# Designing a minibinder against a HIT family protein

An aspartate sits among oily side chains on a strand of this target, a HIT family protein from Candidatus Parvarchaeota. We follow a 65-residue minibinder as it is mutated against that surface. Every structure and outcome here is a computer prediction, untested by experiment.

Target sequence: MECVFCDKKTIETEKFYEDGYYYAAYNLRPFLPGHSLVIPKRHVENLTELNKGEKEDLVSFLNRTIFIALKFAETEDYDLILQQGESAGRSVAHLHFHVIPRKETDKANKSKAEWLSEFNKNEVYGRNLTEAEMKSAVEKAEGIAKRYSSELKALS

Starting binder: SKRKVSVYVEVIIFFSSGDDPNFIFISVKLSFEDDDDDPDDRLKFQNEALSEVLDRVFKFLESRQ

Predicted starting complex, target first:
Amino acid sequence: MECVFCDKKTIETEKFYEDGYYYAAYNLRPFLPGHSLVIPKRHVENLTELNKGEKEDLVSFLNRTIFIALKFAETEDYDLILQQGESAGRSVAHLHFHVIPRKETDKANKSKAEWLSEFNKNEVYGRNLTEAEMKSAVEKAEGIAKRYSSELKALS
Amino acid sequence: SKRKVSVYVEVIIFFSSGDDPNFIFISVKLSFEDDDDDPDDRLKFQNEALSEVLDRVFKFLESRQ
């Protein structure tokens, strides 16, 4: 069985940041600008399967990815979403966190239930970025990571 | 001078069966009362807020095992 989050060509295309345990990718089907994924490099399916090193690194890597995503979207607020198990609507059986920057003017800024419904709809029916759009987004995120390298190091 | 920061955190965890969570939603909002943006303060509060939330989430999940 093939896993897109393990596929080297896909990773090379979508990744904008990484460390020894995780990589951050721009979402192929973004719900809002800056919608990023945090993905362990090892194929694990559930949060409780993370090993000691992965658990110890998770918060730092999430904070660094969130920093980049918030600069990308020019906002200070975010949602963090994890879906596990088949009944959660997860499209890929490889653990991944959704980092979604939020603005007060988001048209998806509705009741919590409405927001989650729209998020789930986008996971199934959302538009894929073109190759050019993905390249542009990744280059922007990579540029942010380079520009703010000192701040990202401080988040470790 | 003292700066006031409001941290708004919402955590939703669903389980369908067993001890593994089905869905985890975390919403974090930071609000600074003055207009002067201090990147070091923002990074620090963001890091502290997420660290505390995830530590509590992990501890909660472990207690169900």
């Amino acid at each position: 069985m093939e896993c897109v989050f393990c596929d080297k060509k896909t990773i090379e295309t979508e990744k904008f940041y990484e460390d020894g345990y995780y990589y951050a990718a721009y979402n192929l089907r973004p719900f809002l600008p800056g919608h990023s994924l945090v993905i362990p490099k090892r194929h694990v399916e559930n949060l409780t399967e993370l090993n000691k090193g992965e658990k110890e690194d998770l918060v730092s890597f999430l904070n660094r990815t969130i920093f980049i995503a918030l600069k990308f979207a020019e906002t200070e607020d975010y949602d963090l979403i994890l879906q596990q198990g088949e009944s959660a609507g997860r499209s890929v059986a490889h653990l991944h966190f959704h980092v979604i920057p939020r603005k007060e003017t988001d048209k998806a800024n509705k009741s919590k239930a409405e927001w989650l419904s729209e998020f789930n709809k986008n996971e199934v029916y959302g538009r894929n970025l073109t190759e050019a759009e993905m390249k542009s987004a990744v280059e922007k995120a990579e540029g942010i990571a380079k520009r703010y390298s000192s701040e990202l190091k401080a988040l470790s | 001078s003292k700066r006031k920061v409001s941290v708004y955190v919402e955590v939703i965890i669903f389980f369908s069966s067993g001890d593994d969570p089905n869905f985890i939603f975390i919403s974090v909002k930071l609000s600074f009362e003055d207009d002067d943006d201090d990147p070091d303060d923002r990074l620090k509060f963001q890091n502290e807020a997420l660290s505390e939330v995830l530590d509590r989430v992990f501890k909660f999940l472990e207690s169900r095992q």

The binder's second strand pairs with the target strand carrying that aspartate, Asp79, while its helix lies against a target helix. Each candidate mutates the working design, the best binder so far, and is compared with it.

## 1. Along the pairing strand

What happens with leucine in place of Asp20, asparagine in place of Phe23, tyrosine in place of Phe25 and tryptophan in place of Val28? Both phenylalanines touch target Ile81 and Leu116, Val28 pairs with target Tyr78, and Asp20 has no steady partner.

The candidate underperforms in silico and has no reliable placement. Losing the Phe23 ring or crowding position 28 could be responsible.

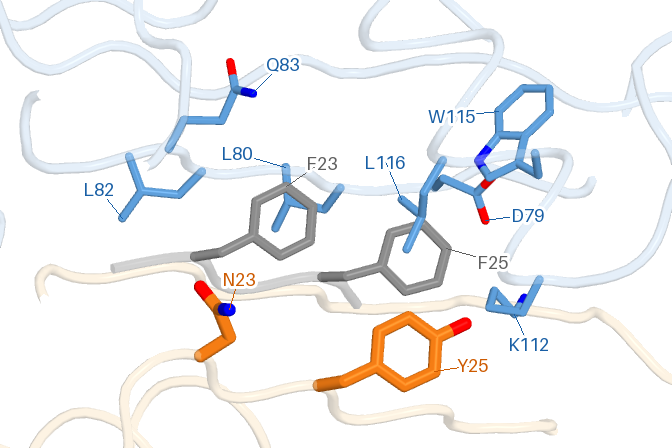
Tyr25 and Asn23, overlaid on the earlier pose near target Asp79, Gln83 and Leu116, with old side chains gray, new ones orange and target residues blue. These views use one predicted model apiece and draw its polar contacts as dashes; the text counts only contacts that most of the models share.

## 2. Moving the aromatic rings

How does the binder fare with arginine in place of Phe23, asparagine in place of Phe25, tryptophan in place of Ser27 and leucine in place of Gln46? The rings cover target Ile81 and Leu116, Ser27 hydrogen-bonds to target Asp79, and Gln46 grazes the target helix.

The mutations are predicted to impair binding, and the pose is uncertain. Polar replacements probably cover the oily patch poorly.

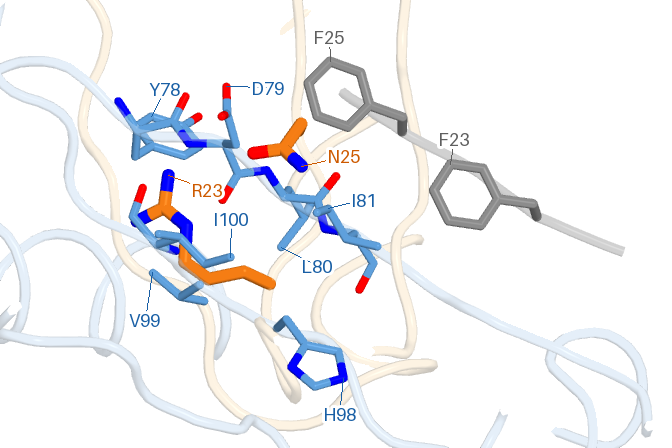
Arg23 and Asn25, overlaid on the earlier pose near target Asp79 and Ile81.

## 3. A hydroxyl and a sulfur

What comes of serine in place of Arg3, tyrosine in place of Phe25 and methionine in place of Phe58? Arg3 has no lasting contact, Phe25 lies against target Asp79 and its oily neighbours, and Phe58 touches target Leu47 and Leu58.

The set is predicted to be harmless, with no gain, so the working design stays. Tyr25 keeps most ring contacts and hydrogen-bonds to target Asp79. Met58 touches target Leu47 and Lys55.

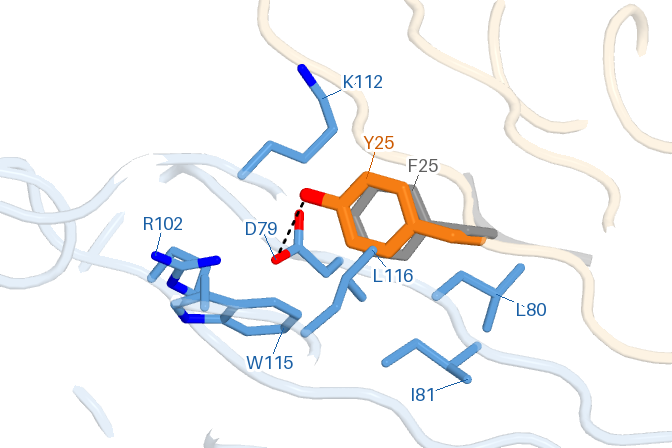
Tyr25 among target Asp79, Ile81, Trp115 and Leu116.

## 4. Strand and helix together

What about histidine in place of Phe23, isoleucine in place of Val28, valine in place of Lys29 and phenylalanine in place of Asn47? The old residues meet target Ile81, Tyr78, Asp77 and Asn63, respectively.

The modelled interaction is about as strong as before, and nothing is kept. The binder shifts: His23 hydrogen-bonds to target Glu86 and Phe47 reaches target Val59, while positions 28 and 29 lose contact. The gains may offset the losses.

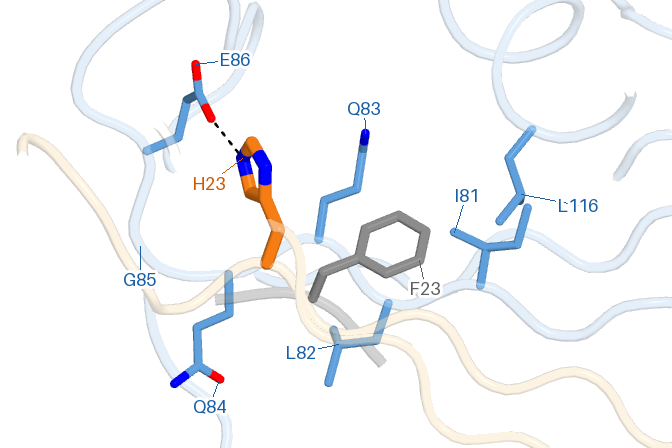
His23 near target Ile81, Gln83 and Glu86.

## 5. A loop and the helix face

What follows from leucine in place of Pro21, lysine in place of Gln46, alanine in place of Asn47 and lysine in place of Gln65? Asn47 hydrogen-bonds to target Asn63; the others only brush the target.

This candidate outperforms in silico and becomes the working design. Lys46 lies along target Leu70 and forms a salt bridge with target Glu76. Leu21 gains a backbone hydrogen bond to target Gln84, which proline, lacking an amide hydrogen, cannot donate. Either could contribute. Ala47 still touches target Asn63, and Lys65 has no steady partner.

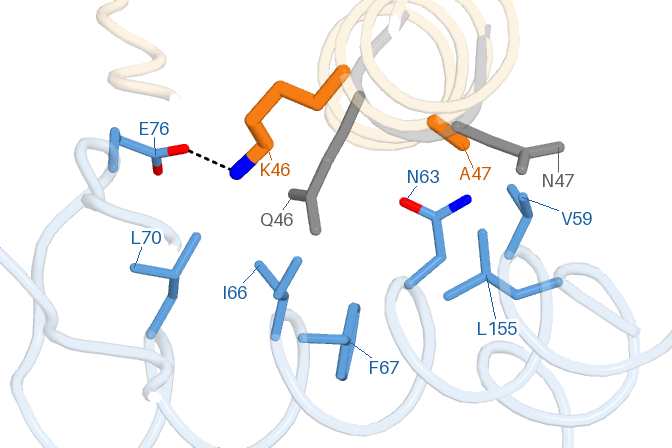
Lys46 and Ala47 facing target Asn63, Leu70 and Glu76.

## 6. Larger rings and an acid

What changes with tyrosine in place of Phe23, isoleucine in place of Leu30, phenylalanine in place of Leu50 and aspartate in place of Ser51? Phe23 covers target Ile81, Gln83 and Leu116, and Leu30's backbone bonds to target Asp77. Leu50 and Ser51 skim the target helix.

The modelled interaction gets weaker. Phe50 reaches target Ile66 and Tyr78, but Tyr23 keeps only target Gln83 and Ile30 loses the backbone bond. Those losses may outweigh the new packing.

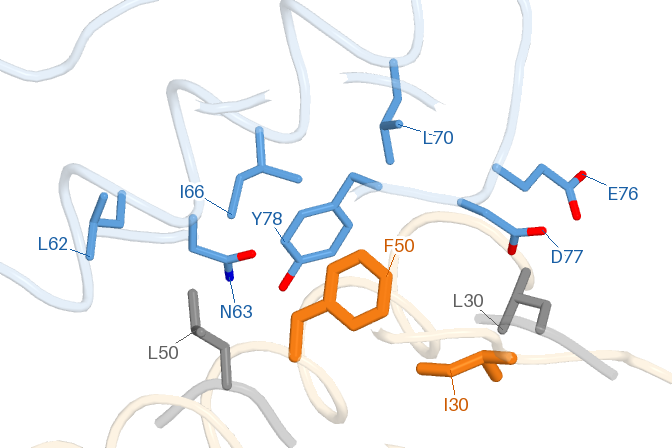
Phe50 and Ile30 near target Ile66, Asp77 and Tyr78.

## 7. Small polar exchanges

What is the effect of aspartate in place of Asn22 and threonine in place of both Ser31 and Ser51? Asn22 hydrogen-bonds to target Gln84 and Ser87, Ser31 has no regular partner, and Ser51 grazes target Val59.

Predicted binding hardly moves, and the working design stands. Asp22 adds bonds to target Gly85 and Thr51 settles against target Val59, so extra contacts do not guarantee a gain.

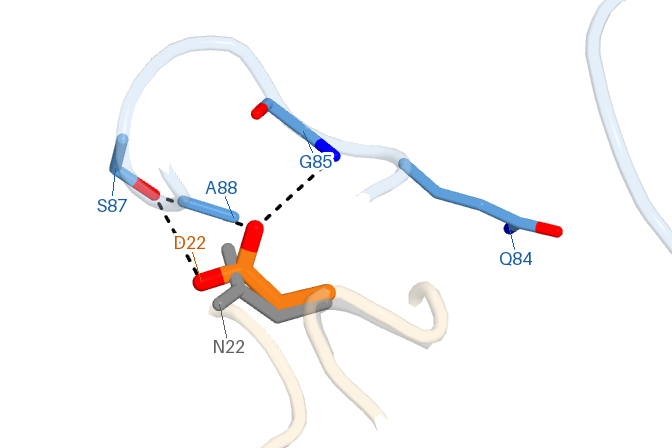
Asp22 beside target Gln84, Gly85 and Ser87.

## 8. Four hydrophobic positions

How does the interface respond to leucine in place of Phe23, aspartate in place of Ile24, phenylalanine in place of Val28 and asparagine in place of Phe58? These positions rest against target Ile81, Leu82, Tyr78 and Leu47, respectively.

The set is predicted to diminish binding sharply, leaving no dependable pose. Burying an acid against target Leu82 is a likely cost, though not one tested alone.

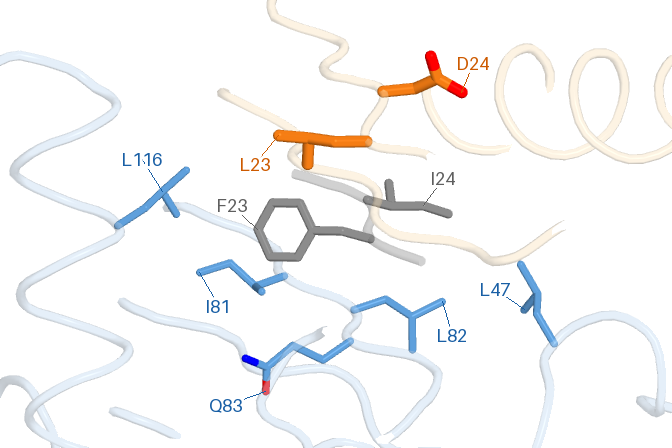
Leu23 and Asp24, overlaid on the earlier pose near target Ile81 and Leu82.

## 9. Changing side-chain lengths

What results from aspartate in place of Glu10, threonine in place of Leu43 and methionine in place of Leu54? Glu10 forms a salt bridge with target Lys112, Leu43 touches target Phe67 and Leu155, and Leu54 meets target Val59.

The trio is predicted to improve binding and is carried forward. All those contacts survive, and Asp10 now also nestles against target Lys112. Binder Leu21, Leu50 and Phe58 gain contacts too, suggesting a snugger overall fit.

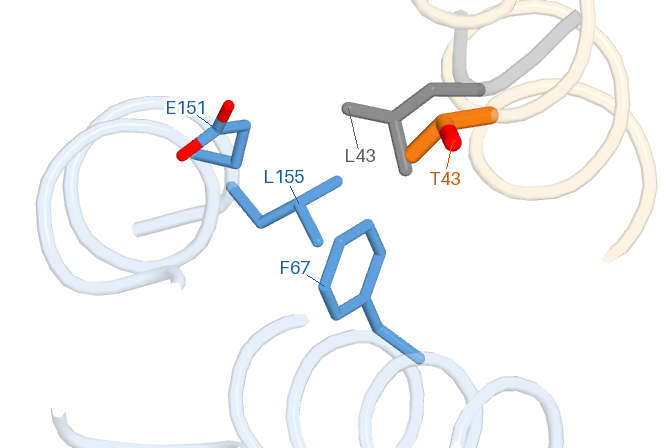
Thr43 beside target Phe67 and Leu155.

## 10. Trimming side chains

What happens with serine in place of Asn22, valine in place of Ile26, and asparagine in place of both Leu30 and Lys46? The old residues engage target Ser87, Leu80, Asp77 and Glu76, respectively.

The changes are predicted to be harmful. Backbone pairing persists and Asn30 adds a bond to target Glu76's backbone, but Ser22 loses target Ser87, Val26 stops packing against target Leu80, and Asn46 forms no salt bridge. The shorter side chains probably cannot reach.

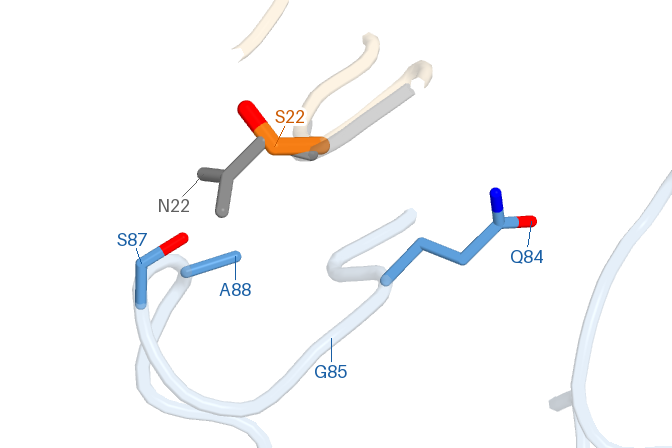
Ser22 near target Gln84, Ser87 and Ala88.

## 11. Bulk and charge on the strands

What about glutamine in place of Asp10, tryptophan in place of Ile24 and lysine in place of Ile26? Asp10 pairs its charge with target Lys112, while the isoleucines bond to and lean against target Leu82 and Leu80.

The modelled interaction gets much weaker. The binder shifts, positions 24 and 26 lose contact, and Gln10 takes over the backbone pairing with target Leu80. The original arrangement seems to tolerate bulk or charge poorly here.

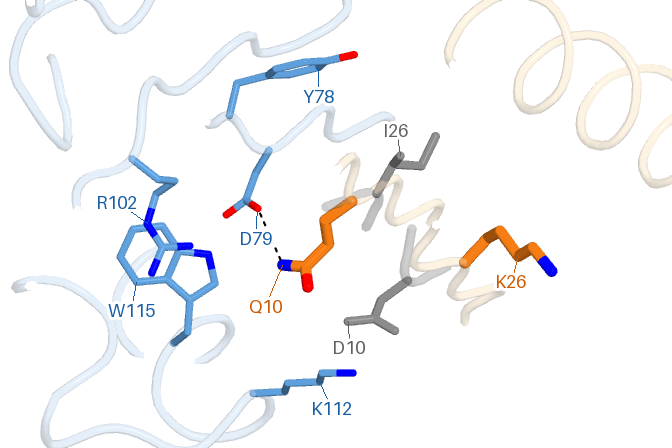
Gln10 and Lys26 near target Asp79 and Lys112, with the old binder overlaid on the new pose.

## 12. Familiar mutations recombined

What comes of aspartate in place of Asn22, tyrosine in place of Phe25, alanine in place of Phe45 and threonine in place of Ser51? Asn22 bonds to target Gln84 and Ser87, Phe25 adjoins target Asp79, Ser51 grazes target Val59, and Phe45 has no steady partner.

The combination is predicted to boost binding and becomes the working design. Asp22, Tyr25 and Thr51 add hydrogen bonds to target Gly85, Asp79 and Asn63, respectively, although binder Phe23 loses some packing. All three appeared in neutral candidates, so their combination, the changed background or Ala45 may matter.

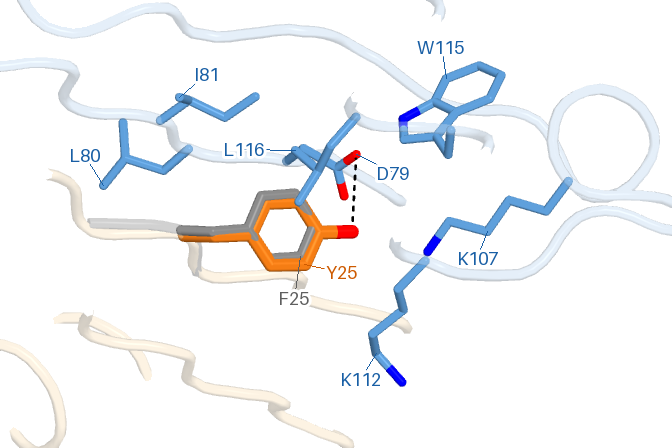
Tyr25 beside target Asp79, Ile81, Lys112 and Leu116.

## 13. Alanine and polar residues

How does the binder fare with alanine in place of Ile24, asparagine in place of both Asp40 and Ala47, and aspartate in place of Leu50? Ile24 touches target Leu82, Asp40 sits near like-charged target Glu151, and Ala47 meets target Asn63. Leu50 loosely borders target Leu62, Ile66 and Leu80.

The candidate underperforms badly in silico, with no trustworthy pose. Shrinking Ile24 and placing a charge in Leu50's oily surroundings are both plausible causes.

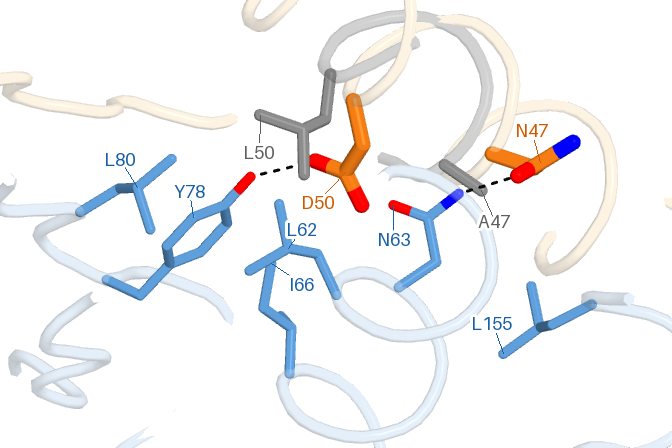
Asp50 and Asn47 near target Leu62, Asn63 and Ile66.

## 14. Reshaping nonpolar contacts

What follows from valine in place of Ile26, isoleucine in place of Val28, phenylalanine in place of Lys29 and alanine in place of Leu50? The first three touch target Leu80, Tyr78 and Asp77; Leu50 lies lightly between the target's strand and helix.

The set is predicted to impair binding severely, and the placement is unresolved. Shrinking positions 26 and 50 together may leave a cavity beside target Leu80.

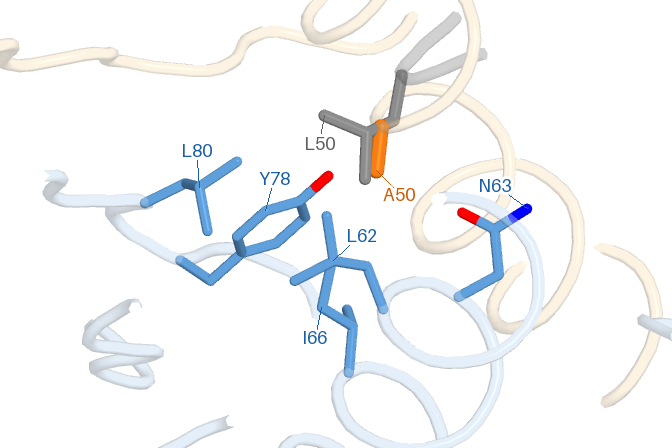
Ala50 near target Leu62, Ile66, Tyr78 and Leu80.

## 15. Around the edges

What changes with threonine in place of Lys4, alanine in place of Asp22, valine in place of Phe32 and methionine in place of Phe58? Lys4 has no lasting contact, Asp22 bonds to target Gln84, Gly85 and Ser87, Phe32 touches target Glu76, and Phe58 meets target Leu47 and Leu58.

The modelled interaction gets stronger, and all four are kept. Ala22 retains only its backbone pairing with target Gln84, Val32 loses contact, and Met58 touches target Leu47 and Lys55. Binder Phe23 regains its packing against target Ile81, Gln83 and Leu116, which may outweigh the lost bonds.

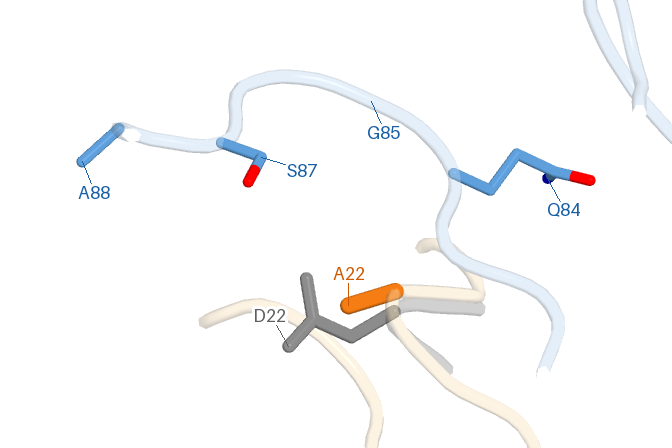
Ala22 beside target Gln84, Gly85 and Ser87.

## 16. Larger relatives

What is the effect of tryptophan in place of Tyr25, phenylalanine in place of Val28, arginine in place of Lys29 and isoleucine in place of Leu61? The first three contact target Asp79, Tyr78 and Asp77, and Leu61 brushes target Leu47.

Predicted binding is essentially unchanged, so none is adopted. Those contacts persist, and Trp25 also reaches target Trp115. Position 28 evidently has room for a phenylalanine ring.

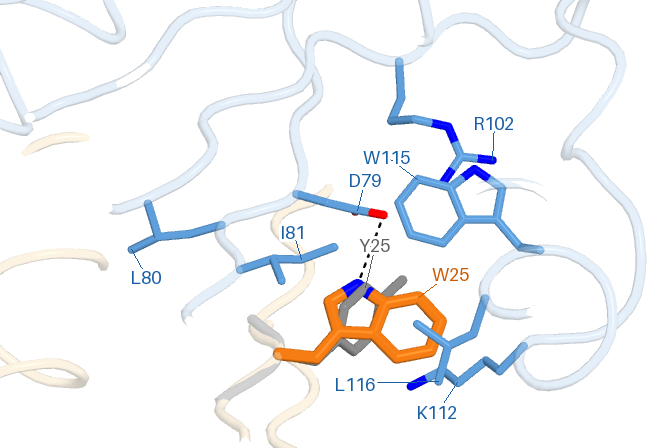
Trp25 among target Asp79, Ile81, Trp115 and Leu116.

## 17. Across the interface

What results from leucine in place of Ile24, aspartate in place of Tyr25, valine in place of Lys46 and glutamine in place of Met58? Their current partners include target Leu82, Asp79, Glu76 and Leu47, respectively.

These mutations are predicted to be very harmful, and no convincing pose emerges. Asp25 would set an acid against target Asp79, and Val46 cannot form a salt bridge.

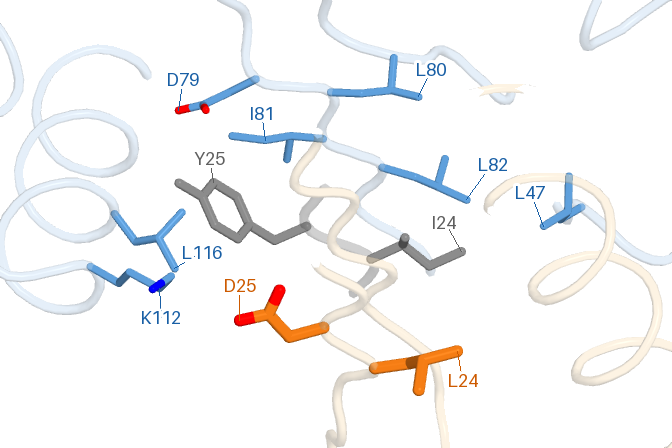
Asp25 and Leu24, overlaid on the earlier pose near target Asp79, Ile81 and Leu82.

## 18. Charged side chains

What happens with lysine in place of both Ala22 and Leu50, aspartate in place of Thr43 and arginine in place of Lys46? Ala22 pairs with target Gln84, Leu50 borders oily residues, Thr43 touches target Phe67 and Leu155, and Lys46 bridges to target Glu76.

Predicted binding is greatly diminished, with the pose in doubt. Arg46 conserves its charge, so the new charges in nonpolar surroundings at 43 and 50 are likelier causes.

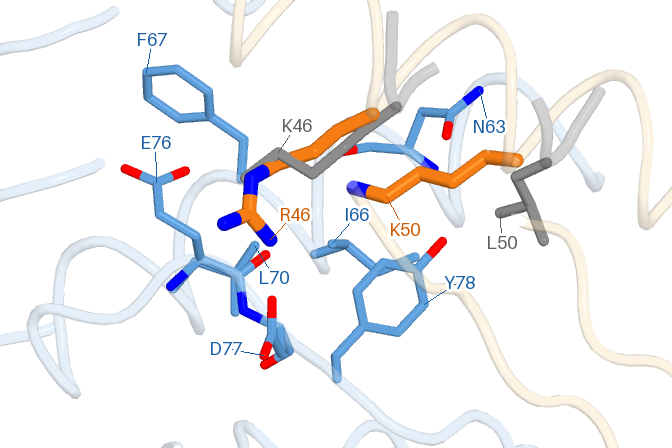
Arg46 and Lys50, overlaid on the earlier pose near target Ile66, Glu76 and Tyr78.

## What this target wants

Candidate 15 is the best overall, accumulating the mutations of candidates 5, 9 and 12 before its own. It far outperforms the starting binder in silico, and its interface is confidently modelled.

Final binder: SKRTVSVYVDVIIFFSSGDDLAFIYISVKLSVEDDDDDPDDRTKAKAEALTEVMDRVMKFLESRK

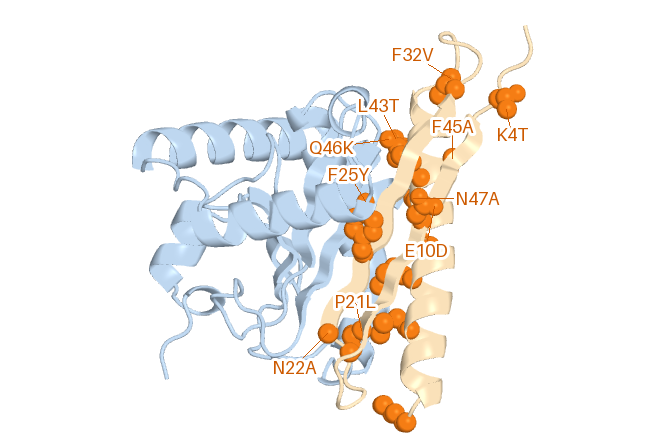
The final complex, with the target pale blue, the binder pale orange and side chains that differ from the start as orange spheres.

The predictions favor a binder strand paired backbone to backbone along target Tyr78 to Gln84. On one face, binder Ile24 and Ile26 meet target Leu82 and Leu80. On the other, Phe23 and an aromatic residue at 25 cover target Ile81 and Leu116, with tyrosine or tryptophan also bonding to target Asp79. Alanine suffices at binder position 22.

On the binder helix, the predictions favor Lys46 for target Glu76, small residues at 47 and 51 beside target Asn63, leucine at 50, and hydrophobic side chains such as methionine at 54 and 58. An acid at binder position 10 complements target Lys112.

They disfavor charges at binder positions 24, 25, 26, 43 and 50, and polar amides at 58. Every candidate that replaces Ile24, Ile26 or Leu50 underperforms in silico, although each carries other mutations too, so these are inferences from combinations.